# Redesigning a minibinder against a polymer-forming cytoskeletal protein

The target is a polymer-forming cytoskeletal protein from an Acidobacteriota bacterium, or possibly one domain of it.

Target sequence: MAVPHRDATVLSPGTALSGRVSGQDLDVLGAFDGELELSGRLRLATGSKVKARVRAALVEIDGDFEGEVRAGTLRVAESAHARGLFFADRITVVEGARLEGGVNPLPPTVDSGSQSSSSGLGVDAVIPAEPGPEPVPLP

Starting binder sequence: SYYMIKAQAAAIVERIRRNINGKPKMKVSLRRVTLKDGREVYLLRIKLTAKGNDFDLNFRLEEPPQ

Here is the predicted structure of the unmutated complex.
Amino acid sequence: MAVPHRDATVLSPGTALSGRVSGQDLDVLGAFDGELELSGRLRLATGSKVKARVRAALVEIDGDFEGEVRAGTLRVAESAHARGLFFADRITVVEGARLEGGVNPLPPTVDSGSQSSSSGLGVDAVIPAEPGPEPVPLP
Amino acid sequence: SYYMIKAQAAAIVERIRRNINGKPKMKVSLRRVTLKDGREVYLLRIKLTAKGNDFDLNFRLEEPPQ
């Protein structure tokens, strides 16, 4: 099976990495502990175990995650077990996914001259990312 | 031994190379550090650049206990 051309793939399964990654796009297949600062997409593949502070435009979690995420868009897939603090403008949670902890809107960044109502309409009415049951408060 | 640590480091470098498309530019350093309990560990630092991504990766290698 040919692997598509990608900007980066850091970690094979079975090996733990510790460090900092900055750049554009990254897929994590194994274990990572540290900091990820990306301008593009971070994907945590099924089977990955990541404990990190993450900044990215798009974060897709298919594996195990613990830590903090700051992203424009956060997608939590059905195989995901994610916990910690999550800051995103748009959150998509696929049926079967587990997302625990604090979820908050991403703080405003540089204004691009576009004014949109972020209260309720784009989050509550259009995107049912938070099904009726709220996460149980953590100790 | 030192030779086994170099083999572990080479394996990690090769694994990372295989997971990155093309031939990324890599700078690898291996440094020995003595822990407070007297054991020696090696710090493998891999700095690489691929398609605008900068990686500063650190691996802690030591011989397995007996």

All structures and changes in binding described here are computed predictions, not measurements.

## 1. N53F

N53F ranks worse than the starting design, which remains the reference. N53, on the binder's third strand, rests against target G23 and Q24 and hydrogen-bonds to the backbone of Q24 and D25. A phenyl ring cannot make such bonds, which may explain why the variant cannot be placed reliably on the target.

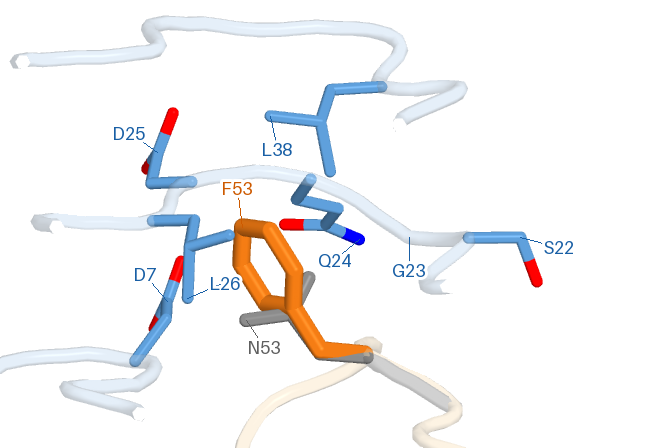
N53F overlaid on the reference pose near target G23, Q24 and D25, with the old side chain gray, the new one orange and target residues blue. Only one of the repeated predictions is pictured each time, with dashes for its possible hydrogen bonds; the description keeps to bonds found in a majority of the models.

## 2. L57Q

With L57Q, the modelled interface deteriorates. Binder L57, further along the same strand, lies against target L17, whereas the glutamine variant has no dependable binding arrangement. A polar amide is probably a poor partner for this hydrophobic side chain.

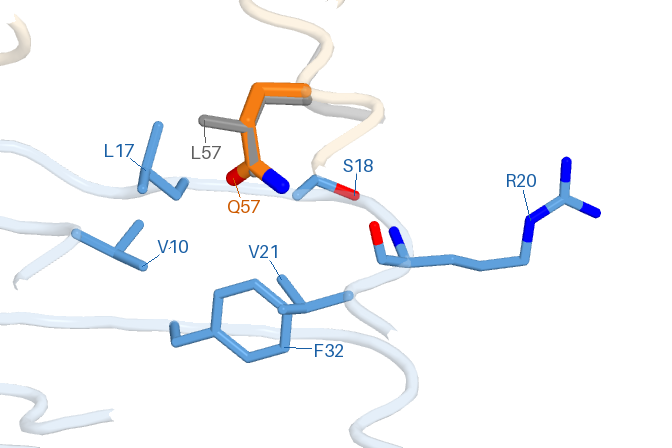
L57Q overlaid on the reference pose, with target L17, S18 and V21.

## 3. N53H

The N53H design ranks lower, and its position on the target is uncertain. Histidine can form hydrogen bonds, but its ring may not reproduce asparagine's geometry against the backbone of target Q24 and D25. Polarity alone appears insufficient here.

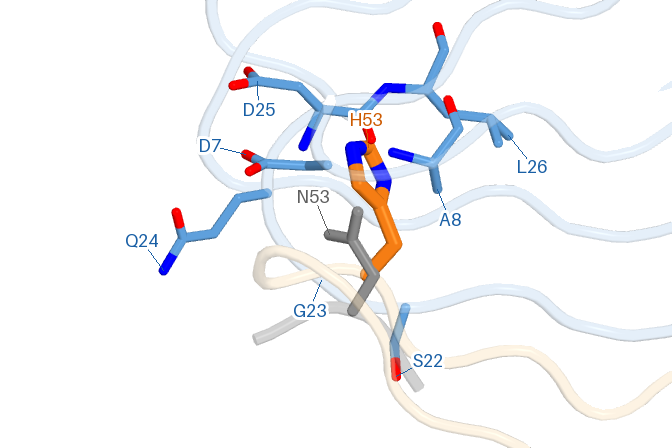
N53H overlaid on the reference pose beside target G23, Q24 and D25.

## 4. N19H

N19H leaves the ranking about the same and is not kept. N19, in the binder's first helix, only grazes target T9 through S12, while histidine settles against V10. The binder also moves: its I12 reaches target L17, its D54 bonds to Q24 instead of S22, its F55 trades V21 for G23, and its N53 loses the bond to Q24. These gains and losses seem to cancel.

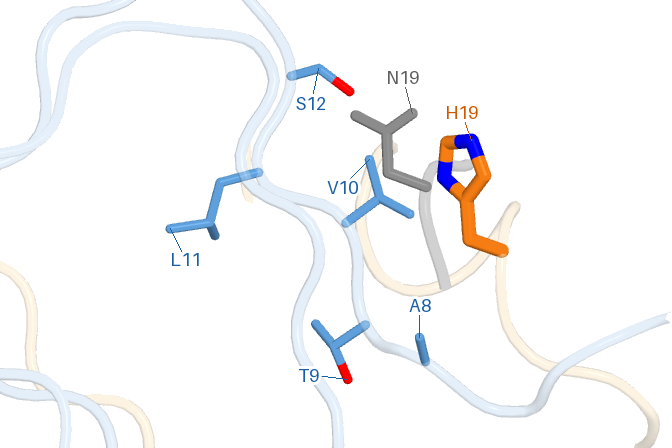
N19H beside target T9, V10, L11 and S12.

## 5. F59T

F59T ranks about level with the reference and is not adopted. Binder F59, on the third strand, contacts target L17. The threonine variant cannot be positioned with confidence, so the tie is weak evidence that the ring is dispensable.

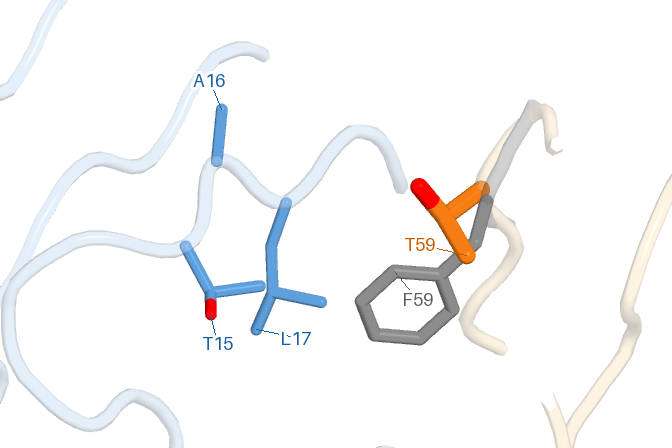
F59T overlaid on the reference pose, with target T15, A16 and L17.

## 6. K51R + N53E + D54L + L57E

Together, K51R + N53E + D54L + L57E rank worse, and no reliable complex emerges. In the reference, binder loop residue K51 brushes target R6, D7 and Q24, and D54 pairs its backbone with target S22. The new glutamates replace the binder's hydrogen-bonding N53 and hydrophobic L57. Either could be costly, but the four effects cannot be separated.

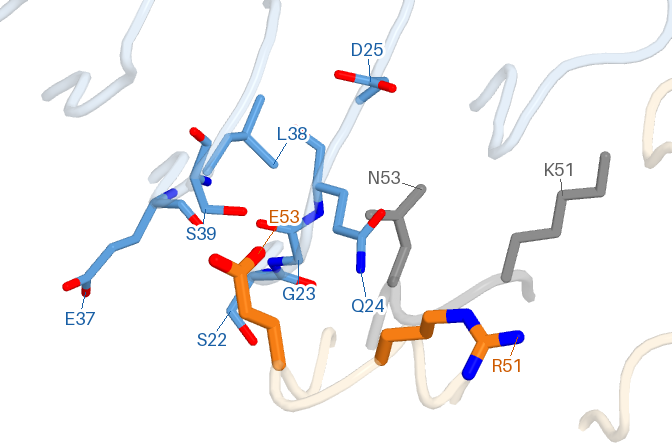
N53E and K51R overlaid on the reference pose, with target S22, G23, Q24 and D25.

## 7. A50H

A50H ranks far better and becomes the reference. Alanine, on the binder's second strand, has no persistent contact with the target. Histidine lies against target T9 and hydrogen-bonds to it through both backbone and side chain. The gain plausibly comes from a larger, polar residue reaching the threonine and anchoring another part of the binder.

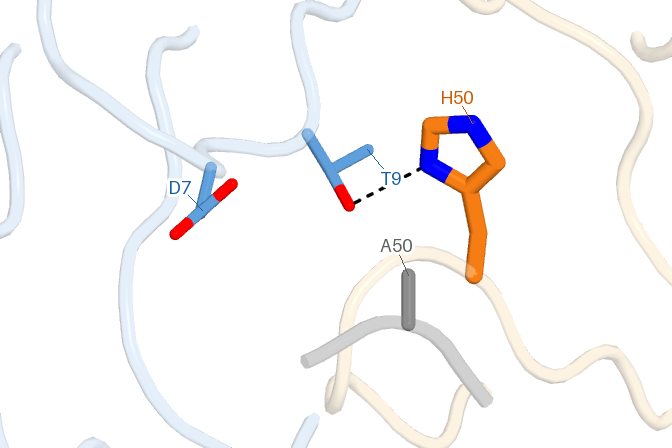
A50H with target D7 and T9.

## 8. N53D

N53D ranks far lower than the new reference, where binder N53 hydrogen-bonds to target T9 and the backbone of Q24 and D25. Aspartate touches Q24 but loses these bonds and brings a negative charge close to D25.

The binder repositions as well. Its H50 loses the backbone bond to target T9, its I20 moves from L11 to T9, and its D56 replaces D54 as the partner of S22. Since aspartate and asparagine are similar in shape, charge repulsion and the missing amide donor are the likely causes.

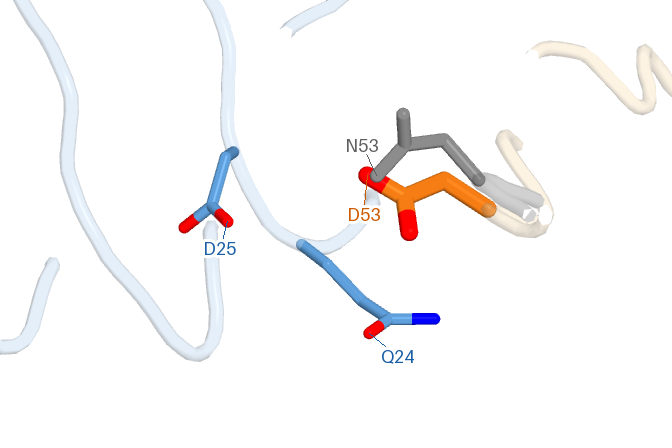
N53D near target Q24 and D25, with the old binder overlaid on the new pose.

## 9. N53K

The modelled interface also deteriorates sharply with N53K, for which no trustworthy placement is found. A positive charge might seem suited to target D25, but the reference bonds to that residue's backbone. Taken together, the substitutions at binder position 53 suggest a need for a short, neutral amide.

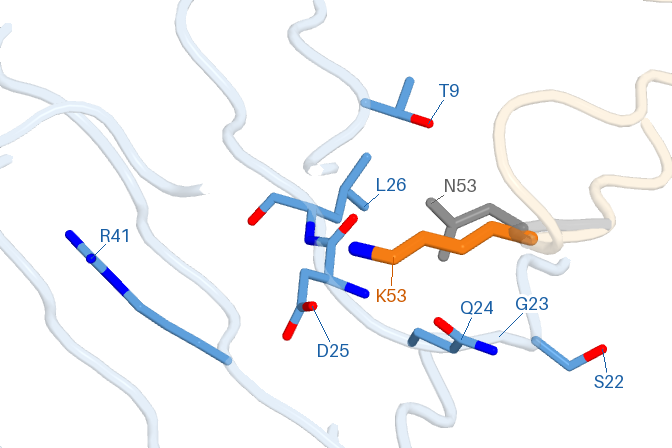
N53K overlaid on the reference pose, with target T9, Q24 and D25.

## 10. N19G

The N19G design ranks higher and takes over as the reference, retaining H50. Binder N19 had by this stage formed a backbone bond with target S12, while lying against S12 and T15. Glycine gives up the packing, keeps the bond, and adds hydrogen bonding from its backbone to the S12 side chain. Removing the side chain may let the helix approach more comfortably.

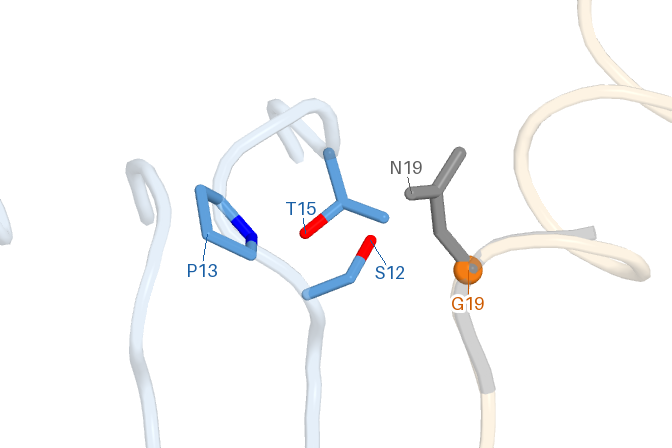
N19G with target S12, P13 and T15.

## 11. D37S

D37S makes no appreciable difference to the ranking and is left out. Neither aspartate nor serine in this binder loop has a steady target contact, so losing the charge apparently matters little.

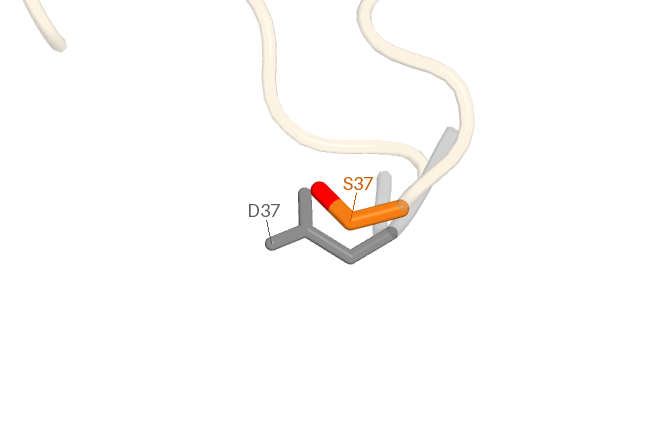
D37S, with no target residue close enough to be drawn.

## 12. I20L

I20L ranks much like the reference, which stays unchanged. Binder I20, in the loop after the helix, rests on target L11, while leucine only skims T9, V10 and L11. Binder F55 also loses touch with target L26. These lighter contacts carry no evident penalty, suggesting tolerance for either hydrophobic shape.

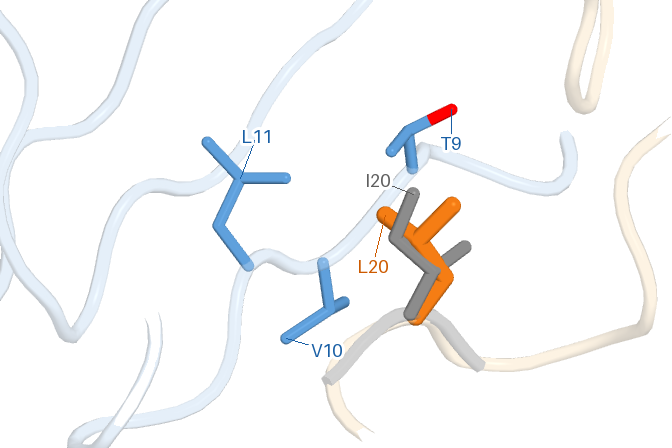
I20L near target T9, V10 and L11, with the old binder overlaid on the new pose.

## 13. K51G

With K51G, the design ranks far worse. The binder's lysine lies against target D7, whereas glycine makes only glancing contact with D7, T9 and Q24. The substitution removes both packing and a positive charge near an acidic residue. It may also loosen the loop between binder H50 and N53.

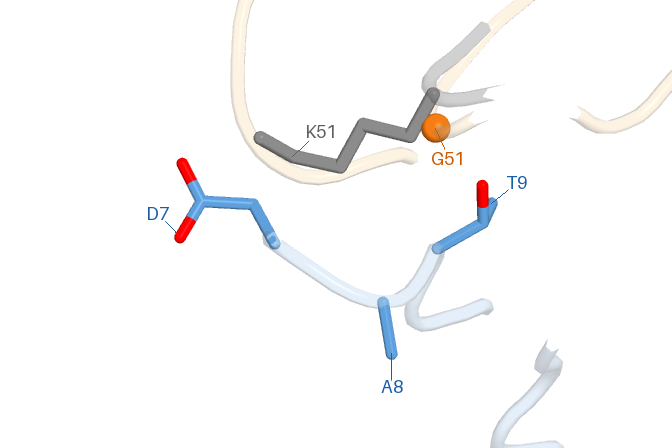
K51G with target D7, A8 and T9.

## 14. N21Q + G52D + F55L + D56N

The combination N21Q + G52D + F55L + D56N ranks far lower, and its binding mode is unresolved. In the reference, binder loop residue N21 contacts target T9 and V10 and hydrogen-bonds to the backbone of A8 and V10. Binder G52 passes lightly by target S22 through Q24. On the binder's third strand, F55 covers target T9, L11, L17, V21 and L26, and D56 pairs with R20.

Lengthening the amide at 21 or shrinking the hydrophobic group at 55 could each spoil the fit, but no single substitution can be blamed.

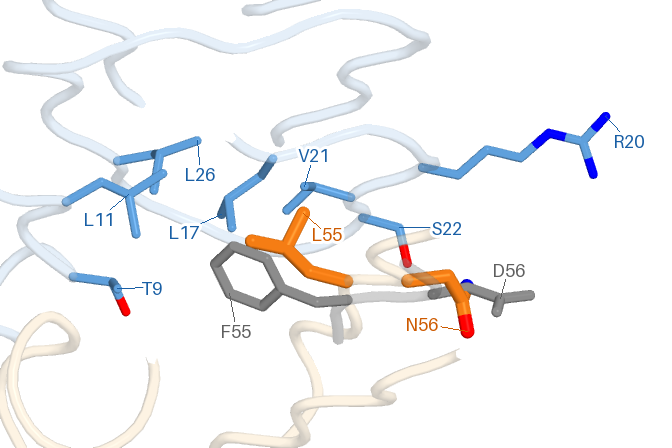
F55L and D56N overlaid on the reference pose, with target L11, L17, R20 and V21.

## 15. D56V

D56V ranks far worse. The backbone of binder D56 pairs with target R20, but valine pairs with S22, implying a slip in strand register. Valine generally suits β-strands, yet that is not enough here. Aspartate may help set the alignment through attraction to R20, although the model shows no salt bridge between them.

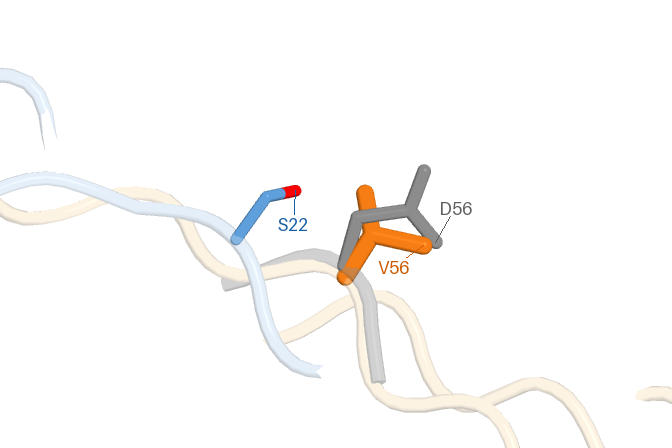
D56V with target S22, the old binder overlaid on the new pose.

## 16. N58D

N58D causes a large deterioration of the modelled interface. The binder moves, and the backbone partner of its residue 58 changes from target S18 to R20. The new negative charge may draw the strand toward the arginine and out of its earlier register.

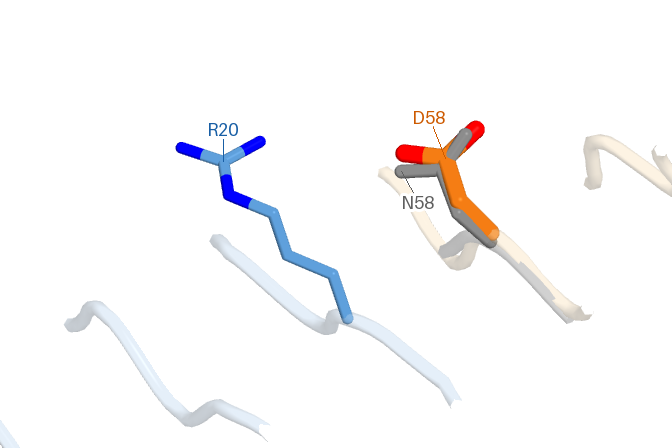
N58D with target R20, the old binder overlaid on the new pose.

## 17. G19R

G19R ranks far below the reference. Arginine preserves the binder's hydrogen bonds to target S12, adds packing against S12 and T15, and bonds to the backbone of P13. These contacts do not explain the decline. Accommodating a long, charged side chain so near the target may cost more than the added interactions return.

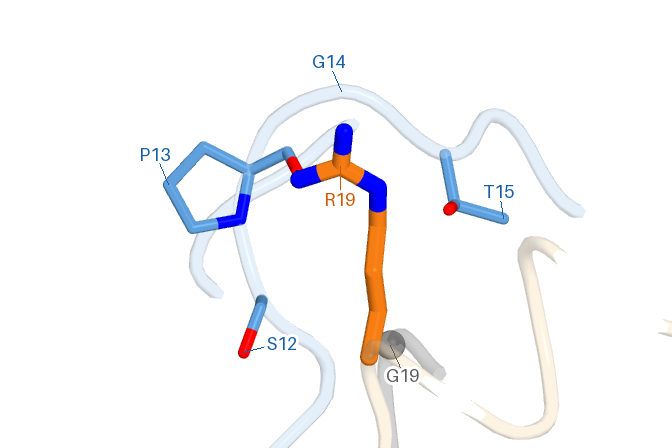
G19R with target S12, P13, G14 and T15.

## 18. R39S + K51R + L57V + N58E

The design with R39S + K51R + L57V + N58E ranks lower. Binder position 39, on the second strand, stays clear of the target. R51 keeps the contact with target D7 and adds a bond to the backbone of A8. V57 extends its contacts from target L17 to S18 and G19, and E58 still pairs with S18.

The contacts offer no clear cause. An acidic residue at 58 is a suspect, given N58D, but its effect is not isolated.

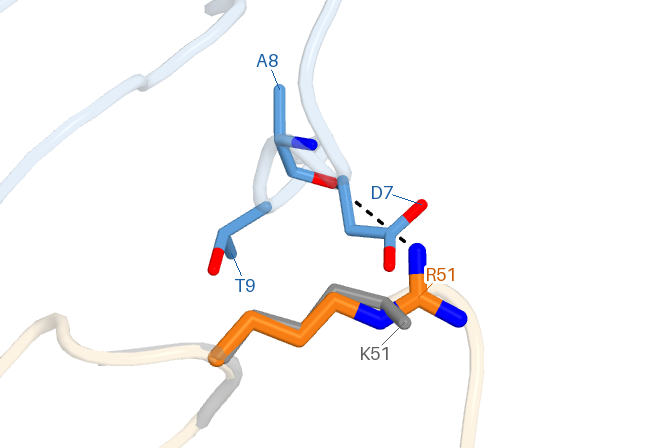
K51R near target D7, A8 and T9, with the old binder overlaid on the new pose.

## 19. I12R + I20L + K23P + N58F

I12R + I20L + K23P + N58F ranks better and becomes the reference. In the binder's helix, R12 just reaches target A16, where isoleucine had no steady contact. L20 again loosens the contact with target L11, loop position 23 remains unengaged, and F58 preserves the backbone pairing with target S18. Elsewhere, binder K51 gains a salt bridge to target D7, while binder F55 loses L26.

The salt bridge may contribute, and proline may stiffen its loop. I20L alone was neutral, however, and the other three were not tested singly, so the credit belongs to the set.

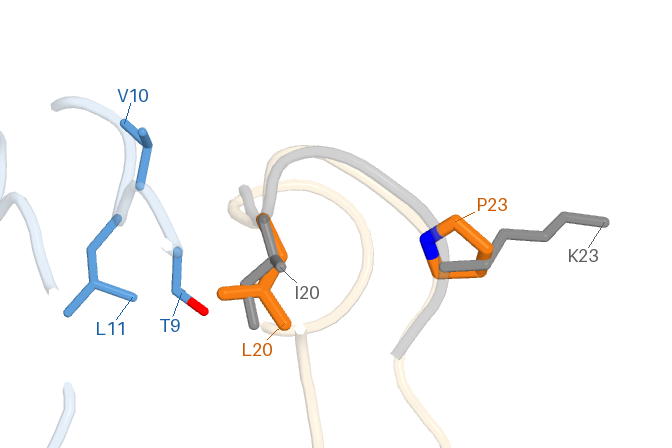
I20L and K23P, with target T9, V10 and L11.

## What the predictions favor for this target

The best design carries I12R + N19G + I20L + K23P + A50H + N58F. It ranks far better than the start, and its interface is predicted with confidence.

Final binder sequence: SYYMIKAQAAARVERIRRGLNGPPKMKVSLRRVTLKDGREVYLLRIKLTHKGNDFDLFFRLEEPPQ

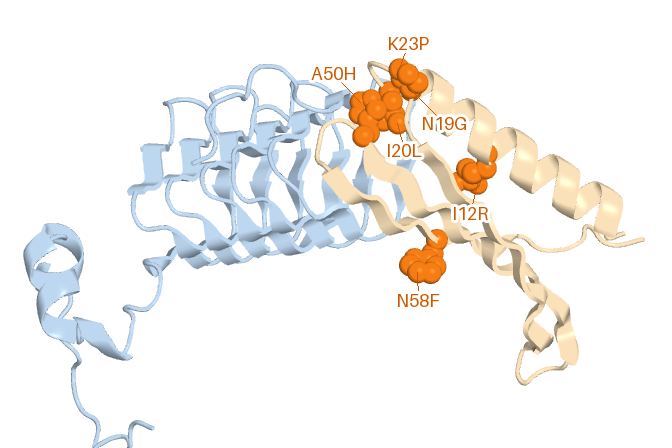
The final complex, with the target pale blue, the binder pale orange and side chains that differ from the start as orange spheres.

The predictions favor a binder strand held in register, with residues 54, 56 and 58 pairing their backbones with target S22, R20 and S18. Between and beside these positions, hydrophobic binder side chains meet the target: F55 covers T9, L11, L17 and V21, while L57 and F59 contact L17. The evidence for needing a hydrophobic residue is firmer at 57 than at 59.

At one end of this strand, the favored binder residues are histidine at 50 against target T9, lysine at 51 opposite D7, and asparagine at 53 bonding to T9 and the backbone of Q24 and D25. Around the helix, glycine is favored at 19, against target S12. Binder R15 bonds to the backbone of target G14, I16 contacts L17, and N21 bonds to the backbone of A8 and V10, although none of these three was changed alone.

The predictions argue against replacing binder N53, and against arginine at 19, glycine at 51, valine at 56, glutamine at 57 and aspartate at 58. Even where a side chain's main contact is through its backbone, changing it can disturb the strand's alignment, and extra contacts do not by themselves mean better predicted binding.